The target was acylphosphatase from Gammaproteobacteria.

Target sequence: MAEQTIRAYISGKVQGVGFRAAVKTEAESRGITGYVKNLADGRVKVIASGDESGVEGLVMWLHKGPAQAKVENVEVGSVEGEKLEKFEIR

Starting minibinder sequence: ESDLERFERLAERAIASRDIELVEEALRLYIRIPLRYGPAALEGNRGRGERLHRRLIEIRQASR

All structures and outcomes described here were predicted by computation, and none was checked by experiment.

## Mutant 1: position 34

The substitution p.Pro34Gln, in helix 2 of the binder, left predicted binding essentially unchanged. The proline had made no lasting contact with the target, and the longer, polar glutamine only grazed target strand residues Val76, Gly77 and Ser78. Such marginal contact apparently added little, and the starting design remained the template.

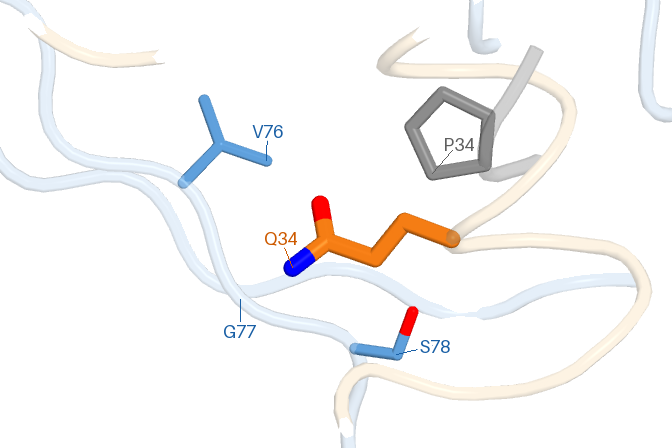
Close-up of p.Pro34Gln, with the old side chain in gray, the new one in orange and target residues Val76, Gly77 and Ser78 in blue. The close-ups each come from a single predicted structure, whose polar contacts are dashed; a bond that most other predictions lack is treated as absent in the text.

## Mutant 2: position 42

With p.Leu42Met, in helix 3, predicted binding was far stronger, and this mutant became the template. Neither hydrophobic side chain touched the target consistently. Elsewhere, binder Arg28 settled against target Met60 and binder Ile57 against target His63, while binder His53 exchanged packing against target Glu72 for a hydrogen bond to Asn73. Binder Leu27 and Arg36 lost their packing against target His63 and Glu52, respectively. The benefit was therefore probably indirect, perhaps arising from a shift in how the helices sat on the target.

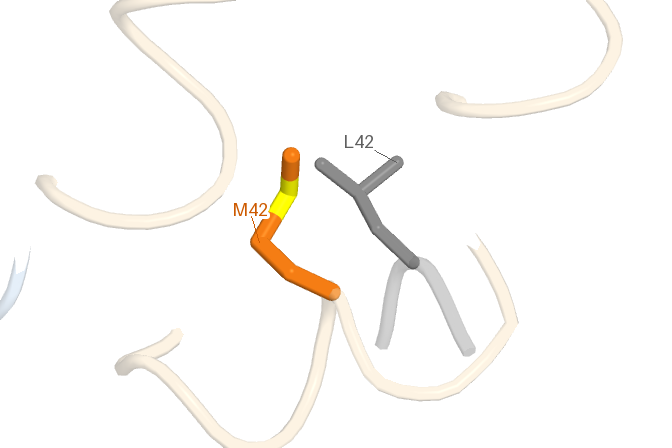
The p.Leu42Met site, with the old binder superimposed on the new pose and no target residue near enough to draw.

## Mutant 3: position 57

In helix 4, p.Ile57Val was predicted to destabilize the complex and was not retained. Isoleucine had rested against target His63, Val71, Glu72 and Asn73, whereas valine reached only Val71 and Glu72. Valine kept the branched, hydrophobic character but was one carbon smaller, which suggested that it underfilled the space between the target's helix and strand.

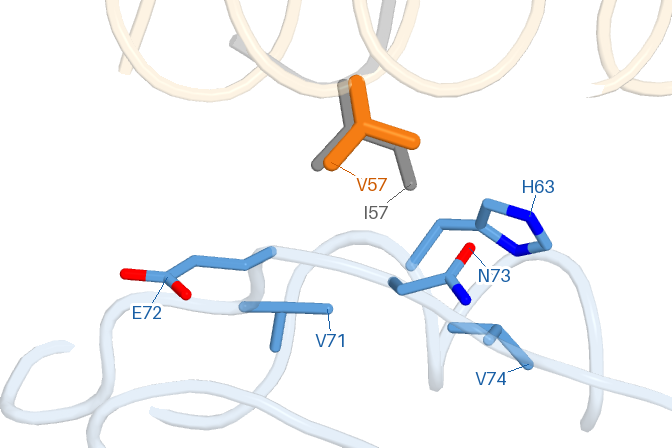
The p.Ile57Val substitution beside target His63, Val71, Glu72, Asn73 and Val74.

## Mutant 4: position 64

The mutant p.Arg64Asn, altered in the binder's C-terminal loop, was inferior by the score and was set aside. Arginine had only brushed target loop residues Ala67 and Ala69, and asparagine kept no regular contact. The loss of reach or positive charge may have mattered, although such faint contacts explained the result poorly.

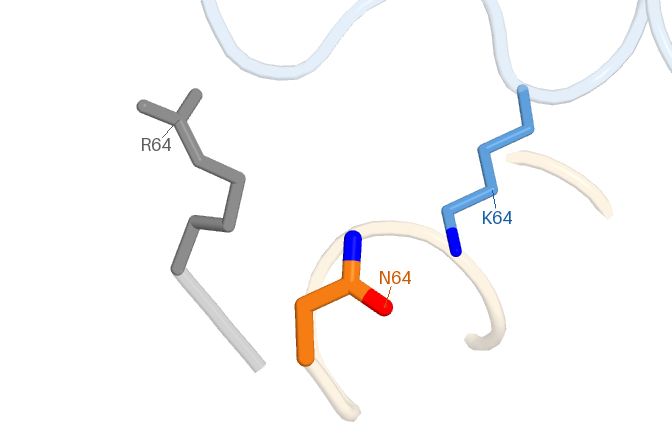
The p.Arg64Asn substitution near target Lys64, with the old binder overlaid on the new pose.

## Mutant 5: position 57

Predicted binding was far weaker with p.Ile57Met, and the template was kept. Methionine preserved the helix 4 contacts with target His63 and Val71 but gave up Glu72 and Asn73. Binder Gln61 also lost its hydrogen bonds to the backbone of target His63 and Lys64, although binder Arg60 gained contact with Lys64. Both replacements for Ile57 had lost target Asn73, suggesting that the site required the shape of isoleucine as well as its hydrophobicity.

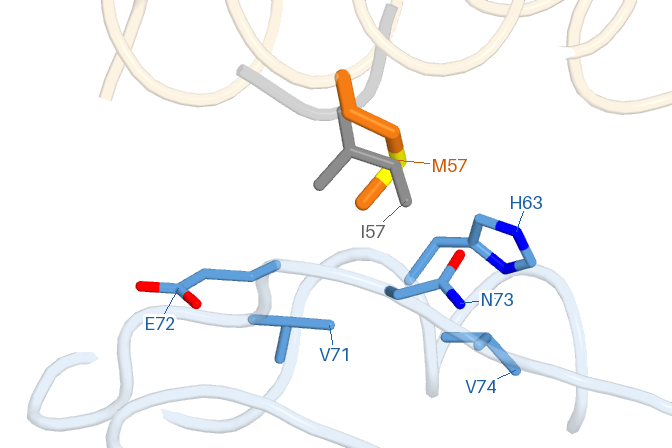
The p.Ile57Met substitution among target His63, Val71, Glu72, Asn73 and Val74.

## Mutant 6: positions 27 and 61

The double mutant p.Leu27Gln/p.Gln61Asp was far inferior by the score and was discarded. In the template, Leu27 of helix 2 had lain against target Met60, and Gln61 of helix 4 had hydrogen-bonded to the backbone of target His63 and Lys64. The mutant could not be placed reliably on the target, so its contacts were unknown. Making a hydrophobic contact polar could have been costly, as could replacing a hydrogen-bond donor with a shorter carboxylate, but the two effects could not be separated.

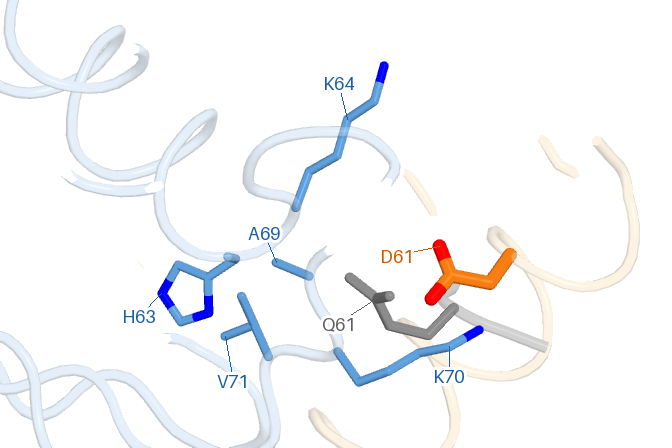
The p.Gln61Asp substitution with target His63, Lys64, Ala69, Lys70 and Val71.

## Mutant 7: position 61

The substitution p.Gln61Asn weakened predicted binding and was not carried forward. Asparagine hydrogen-bonded to the backbone of target Val71 in place of His63 and Lys64, and binder Ile57 lost its contact with Val71. Because the amide group was preserved, the likely difficulty was length: the extra methylene of glutamine seemed to position the amide better along the target backbone.

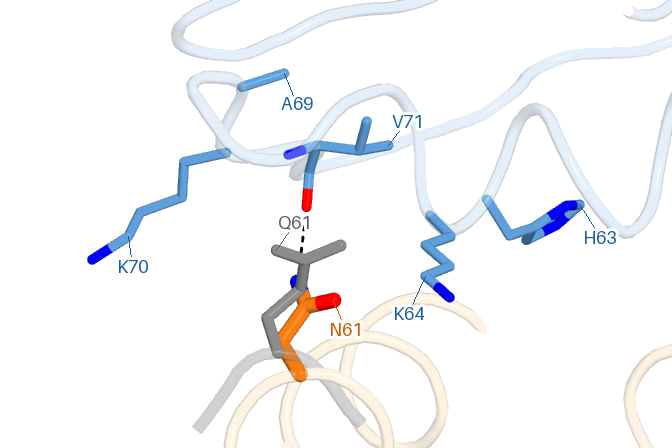
The p.Gln61Asn substitution with target His63, Lys64, Ala69, Lys70 and Val71.

## Mutant 8: position 64

At the C-terminus, p.Arg64Phe was predicted to destabilize the complex, so the template stood. Phenylalanine leaned against target Lys64, replacing the faint contacts of arginine with target Ala67 and Ala69, and binder Arg60 lost its hydrogen bond to the backbone of target Met60. Neither a small amide nor an aromatic ring had matched arginine, consistent with a preference for a long, positively charged donor beside this target loop.

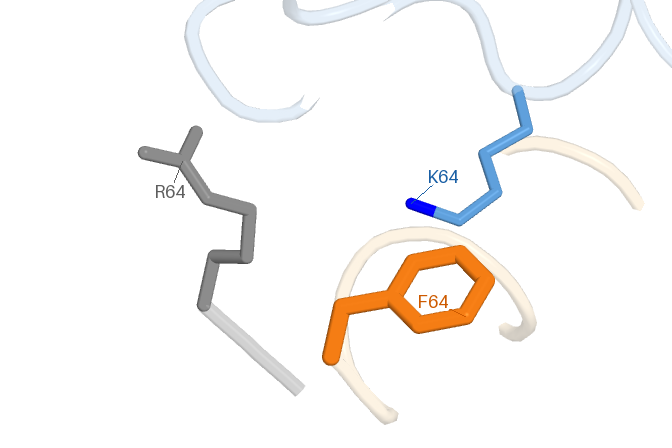
The p.Arg64Phe substitution beside target Lys64, with the old binder superimposed on the new pose.

## Mutant 9: position 60

In helix 4, p.Arg60Tyr was predicted to stabilize the complex and was adopted into the template. Arginine had offered a hydrogen bond to the backbone of target Met60, whereas tyrosine lay across Met60, His63 and Lys64. A broad aromatic ring plausibly suited this helical face, formed by a methionine, an imidazole and the aliphatic stem of a lysine.

Binder Leu27 also regained target His63, binder Gln61 bonded to the backbone of target Val71, and binder Arg64 met target Ala67. The contact of binder Arg28 with target Met60 and the bond from binder His53 to target Asn73 were lost.

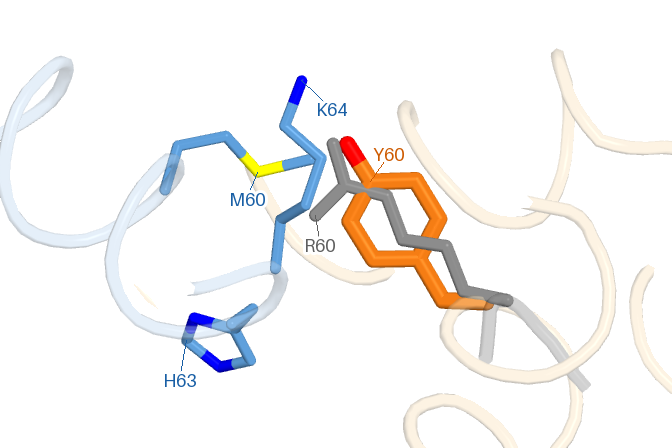
The p.Arg60Tyr substitution beside target Met60, His63 and Lys64.

## Mutant 10: positions 34 and 46

The pair p.Pro34Gln/p.Arg46Gly gave stronger predicted binding, and both substitutions entered the template. Where proline had only skimmed target Ser78, glutamine rested against target Val76 and hydrogen-bonded to its backbone, an interaction well suited to an amide beside a strand. Binder loop position 46 made no lasting contact with either side chain.

Binder Arg28 gained packing against target Glu56 and Met60 and a salt bridge to Glu56. Binder Ile31 and Arg32 ceased packing against that glutamate, and binder Leu35 lost its backbone hydrogen bond to target Gln4. Since p.Pro34Gln had been neutral alone, but in an earlier template, neither substitution could be given the credit.

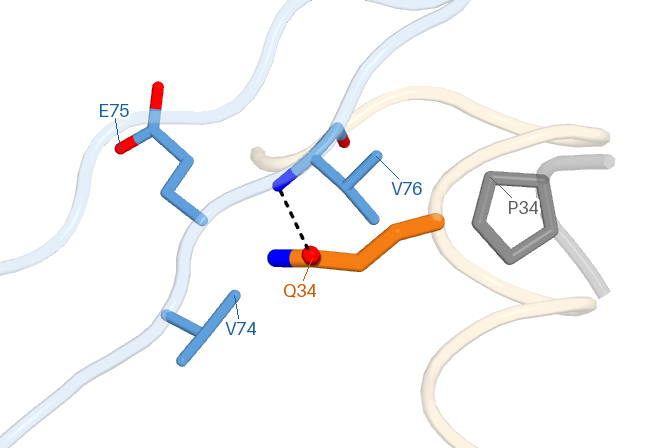
The p.Pro34Gln substitution alongside target Val74, Glu75 and Val76.

## Mutant 11: position 8

By the score, p.Glu8Tyr was about equal to the template, which was retained. This helix 1 position engaged the target neither as glutamate nor as tyrosine, which probably explained why exchanging a charge for an aromatic ring mattered so little.

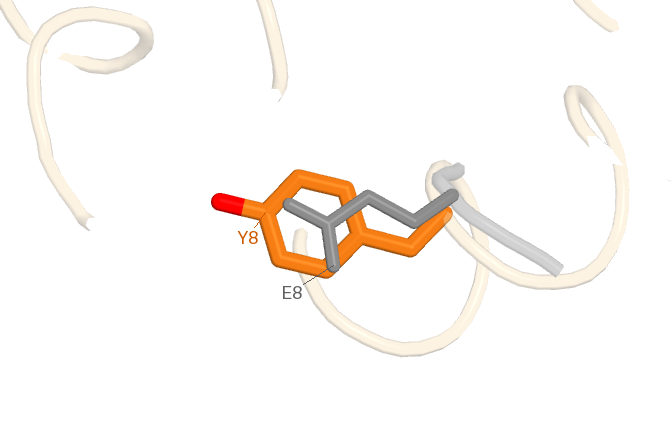
The p.Glu8Tyr site, with no target residue close enough to show.

## Mutant 12: positions 18 and 21

Predicted binding became far weaker with p.Arg18Gly/p.Glu21Arg, and the pair was dropped. Neither position, in a loop and in helix 2 respectively, held a target contact before or after. Nevertheless, binder Arg28 lost its packing and salt bridge with target Glu56, and binder Ile31 left target Met60. Binder Arg32 came to lie against target Glu52 and Glu56, forming a salt bridge with Glu52. These changes suggested an indirect displacement of helix 2.

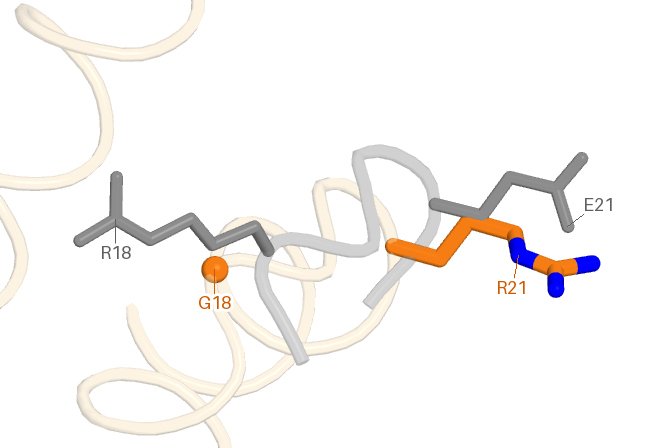
The p.Arg18Gly/p.Glu21Arg sites, with the old binder overlaid on the new pose and no target residue within drawing range.

## Mutant 13: position 18

On its own, p.Arg18Gly was predicted to destabilize the complex greatly and was not kept. The loop residue again had no regular target contact, yet binder Ile31 lost target Met60 and His63, and the salt bridge from binder Arg28 to target Glu56 disappeared. New contacts of binder Leu35 with target Gln4 and binder Arg36 with target Glu52, including a salt bridge, did not compensate. Glycine was thus sufficient for a large loss, possibly because its flexibility loosened the loop leading into helix 2.

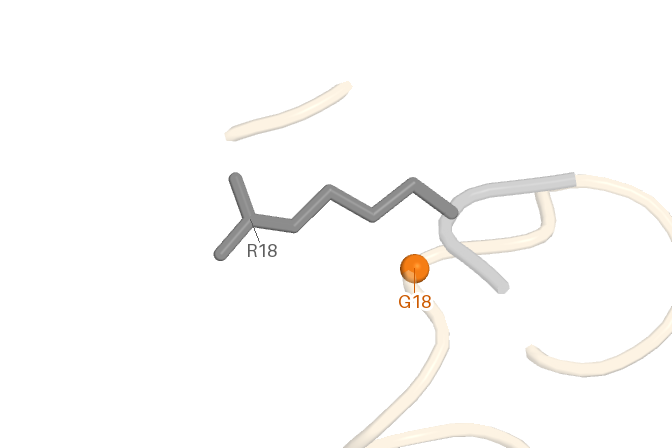
The p.Arg18Gly site, with the old binder superimposed on the new pose and no target residue near enough to appear.

## Mutant 14: position 43

No appreciable change in predicted binding followed p.Glu43Ser, and the template stayed as it was. Neither glutamate nor the smaller, uncharged serine made a persistent target contact from this helix 3 position, so its charge appeared dispensable.

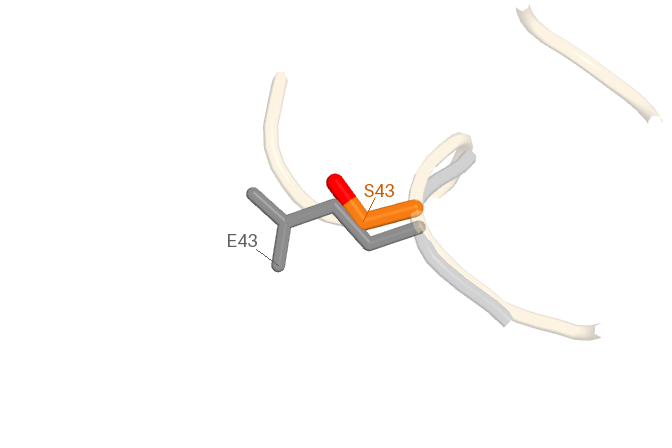
The p.Glu43Ser site, too distant from the target for any of its residues to be drawn.

## Mutant 15: position 41

Also in helix 3, p.Ala41Phe was predicted neither to stabilize nor to destabilize the complex, and was not adopted. Alanine had no consistent partner on the target, and the much larger phenylalanine found none either. Added hydrophobic surface apparently brought nothing without a target surface to cover.

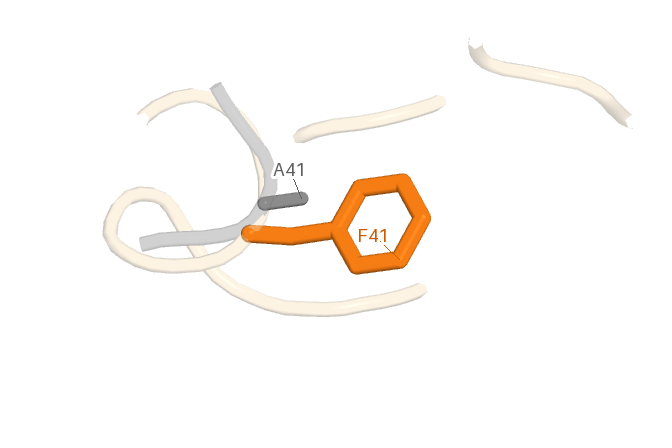
The p.Ala41Phe site, with no target residue close enough for display.

## Mutant 16: positions 24 and 28

The helix 2 mutant p.Glu24Asp/p.Arg28His was inferior by the score, leaving the template unchanged. Glutamate had packed against target Met60, which the shorter aspartate scarcely reached. Histidine maintained the packing of arginine against target Glu56 and Met60 but, being shorter and largely uncharged, formed no salt bridge. Elsewhere, binder Ile57 gained target Glu72, and binder Arg64 lost its packing against target Lys64. Either substitution, or both, could have been responsible.

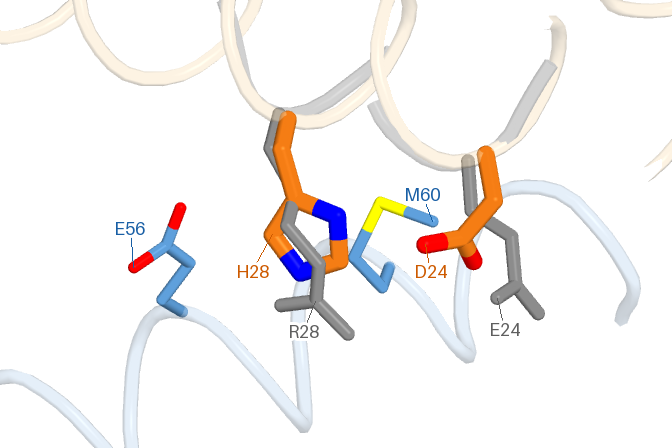
The p.Glu24Asp/p.Arg28His substitutions with target Glu56 and Met60.

## Mutant 17: position 36

With p.Arg36Lys, predicted binding stayed about the same, and the template was retained. Neither basic residue engaged the target steadily from this helix 2 position. Binder Ile57 gained target Glu72, while binder Pro39 lost target Glu75. The salt bridge from binder Arg28 to target Glu56 and the hydrogen bond from binder Gln34 to target Val76 also lapsed, suggesting that neither was indispensable.

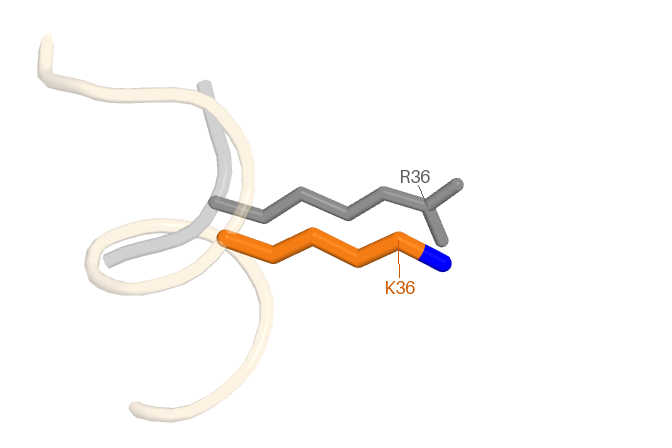
The p.Arg36Lys site, with no target residue near enough to include.

## Mutant 18: positions 32 and 63

The combination p.Arg32Ile/p.Ser63Phe weakened predicted binding and was not taken up. In helix 2, isoleucine abolished the salt bridge to target Glu56 and supplied no replacement contact. In helix 4, serine had grazed target Lys64, whereas phenylalanine found no regular partner. Binder Arg64 also lost a hydrogen bond to the backbone of target Ala67. The missing charge pair was a plausible cause, but neither substitution was tested alone.

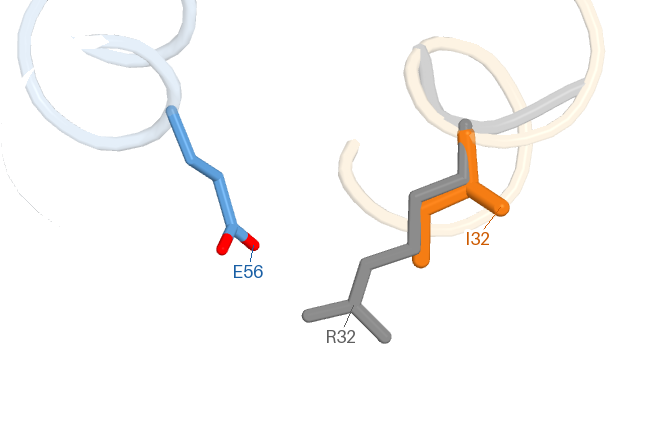
The p.Arg32Ile substitution near target Glu56.

## The final design and its interface

The best design overall was mutant 10, which carried p.Pro34Gln/p.Leu42Met/p.Arg46Gly/p.Arg60Tyr. It was far superior to the starting design by the score, and its interface was predicted with confidence.

Final sequence: ESDLERFERLAERAIASRDIELVEEALRLYIRIQLRYGPAAMEGNGGRGERLHRRLIEIYQASR

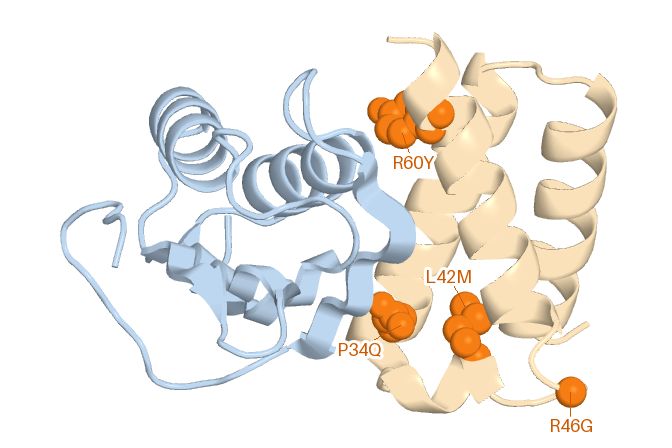
The whole final complex, with the target in pale blue, the binder in pale orange and the side chains that differ from the start as orange spheres.

The predictions favored a binder that covered the target helix around Met60 and His63 with nonpolar and aromatic side chains: Leu27 and Ile31 from helix 2, and Ile57 and Tyr60 from helix 4. At the edge of this patch, binder Glu24 reached target Met60, and the positively charged binder residues Arg28 and Arg32 paired with target Glu56. Along the target strands, binder Gln34 bonded to the backbone of Val76, and the hydrophobic binder Leu35 covered Ile6, Val76 and Gly77. Hydrogen-bonding side chains completed the interface, with binder His53 engaging target His63 and Asn73, binder Gln61 the backbone of target Lys64 and Val71, and binder Arg64 the target backbone between Lys64 and Ala69.

Single substitutions gave the clearest predicted preferences in the binder: isoleucine at position 57, tyrosine at 60, the longer amide at 61 and arginine at 64, with methionine at 42 apparently helping indirectly. Less certainly, because they came from paired substitutions, the results argued for keeping position 27 hydrophobic and positions 28 and 32 positively charged. The predictions gave no reward for aromatic residues that did not reach the target, and they disfavored shortening the side chains at 57, 61 and 64 or placing glycine at loop position 18.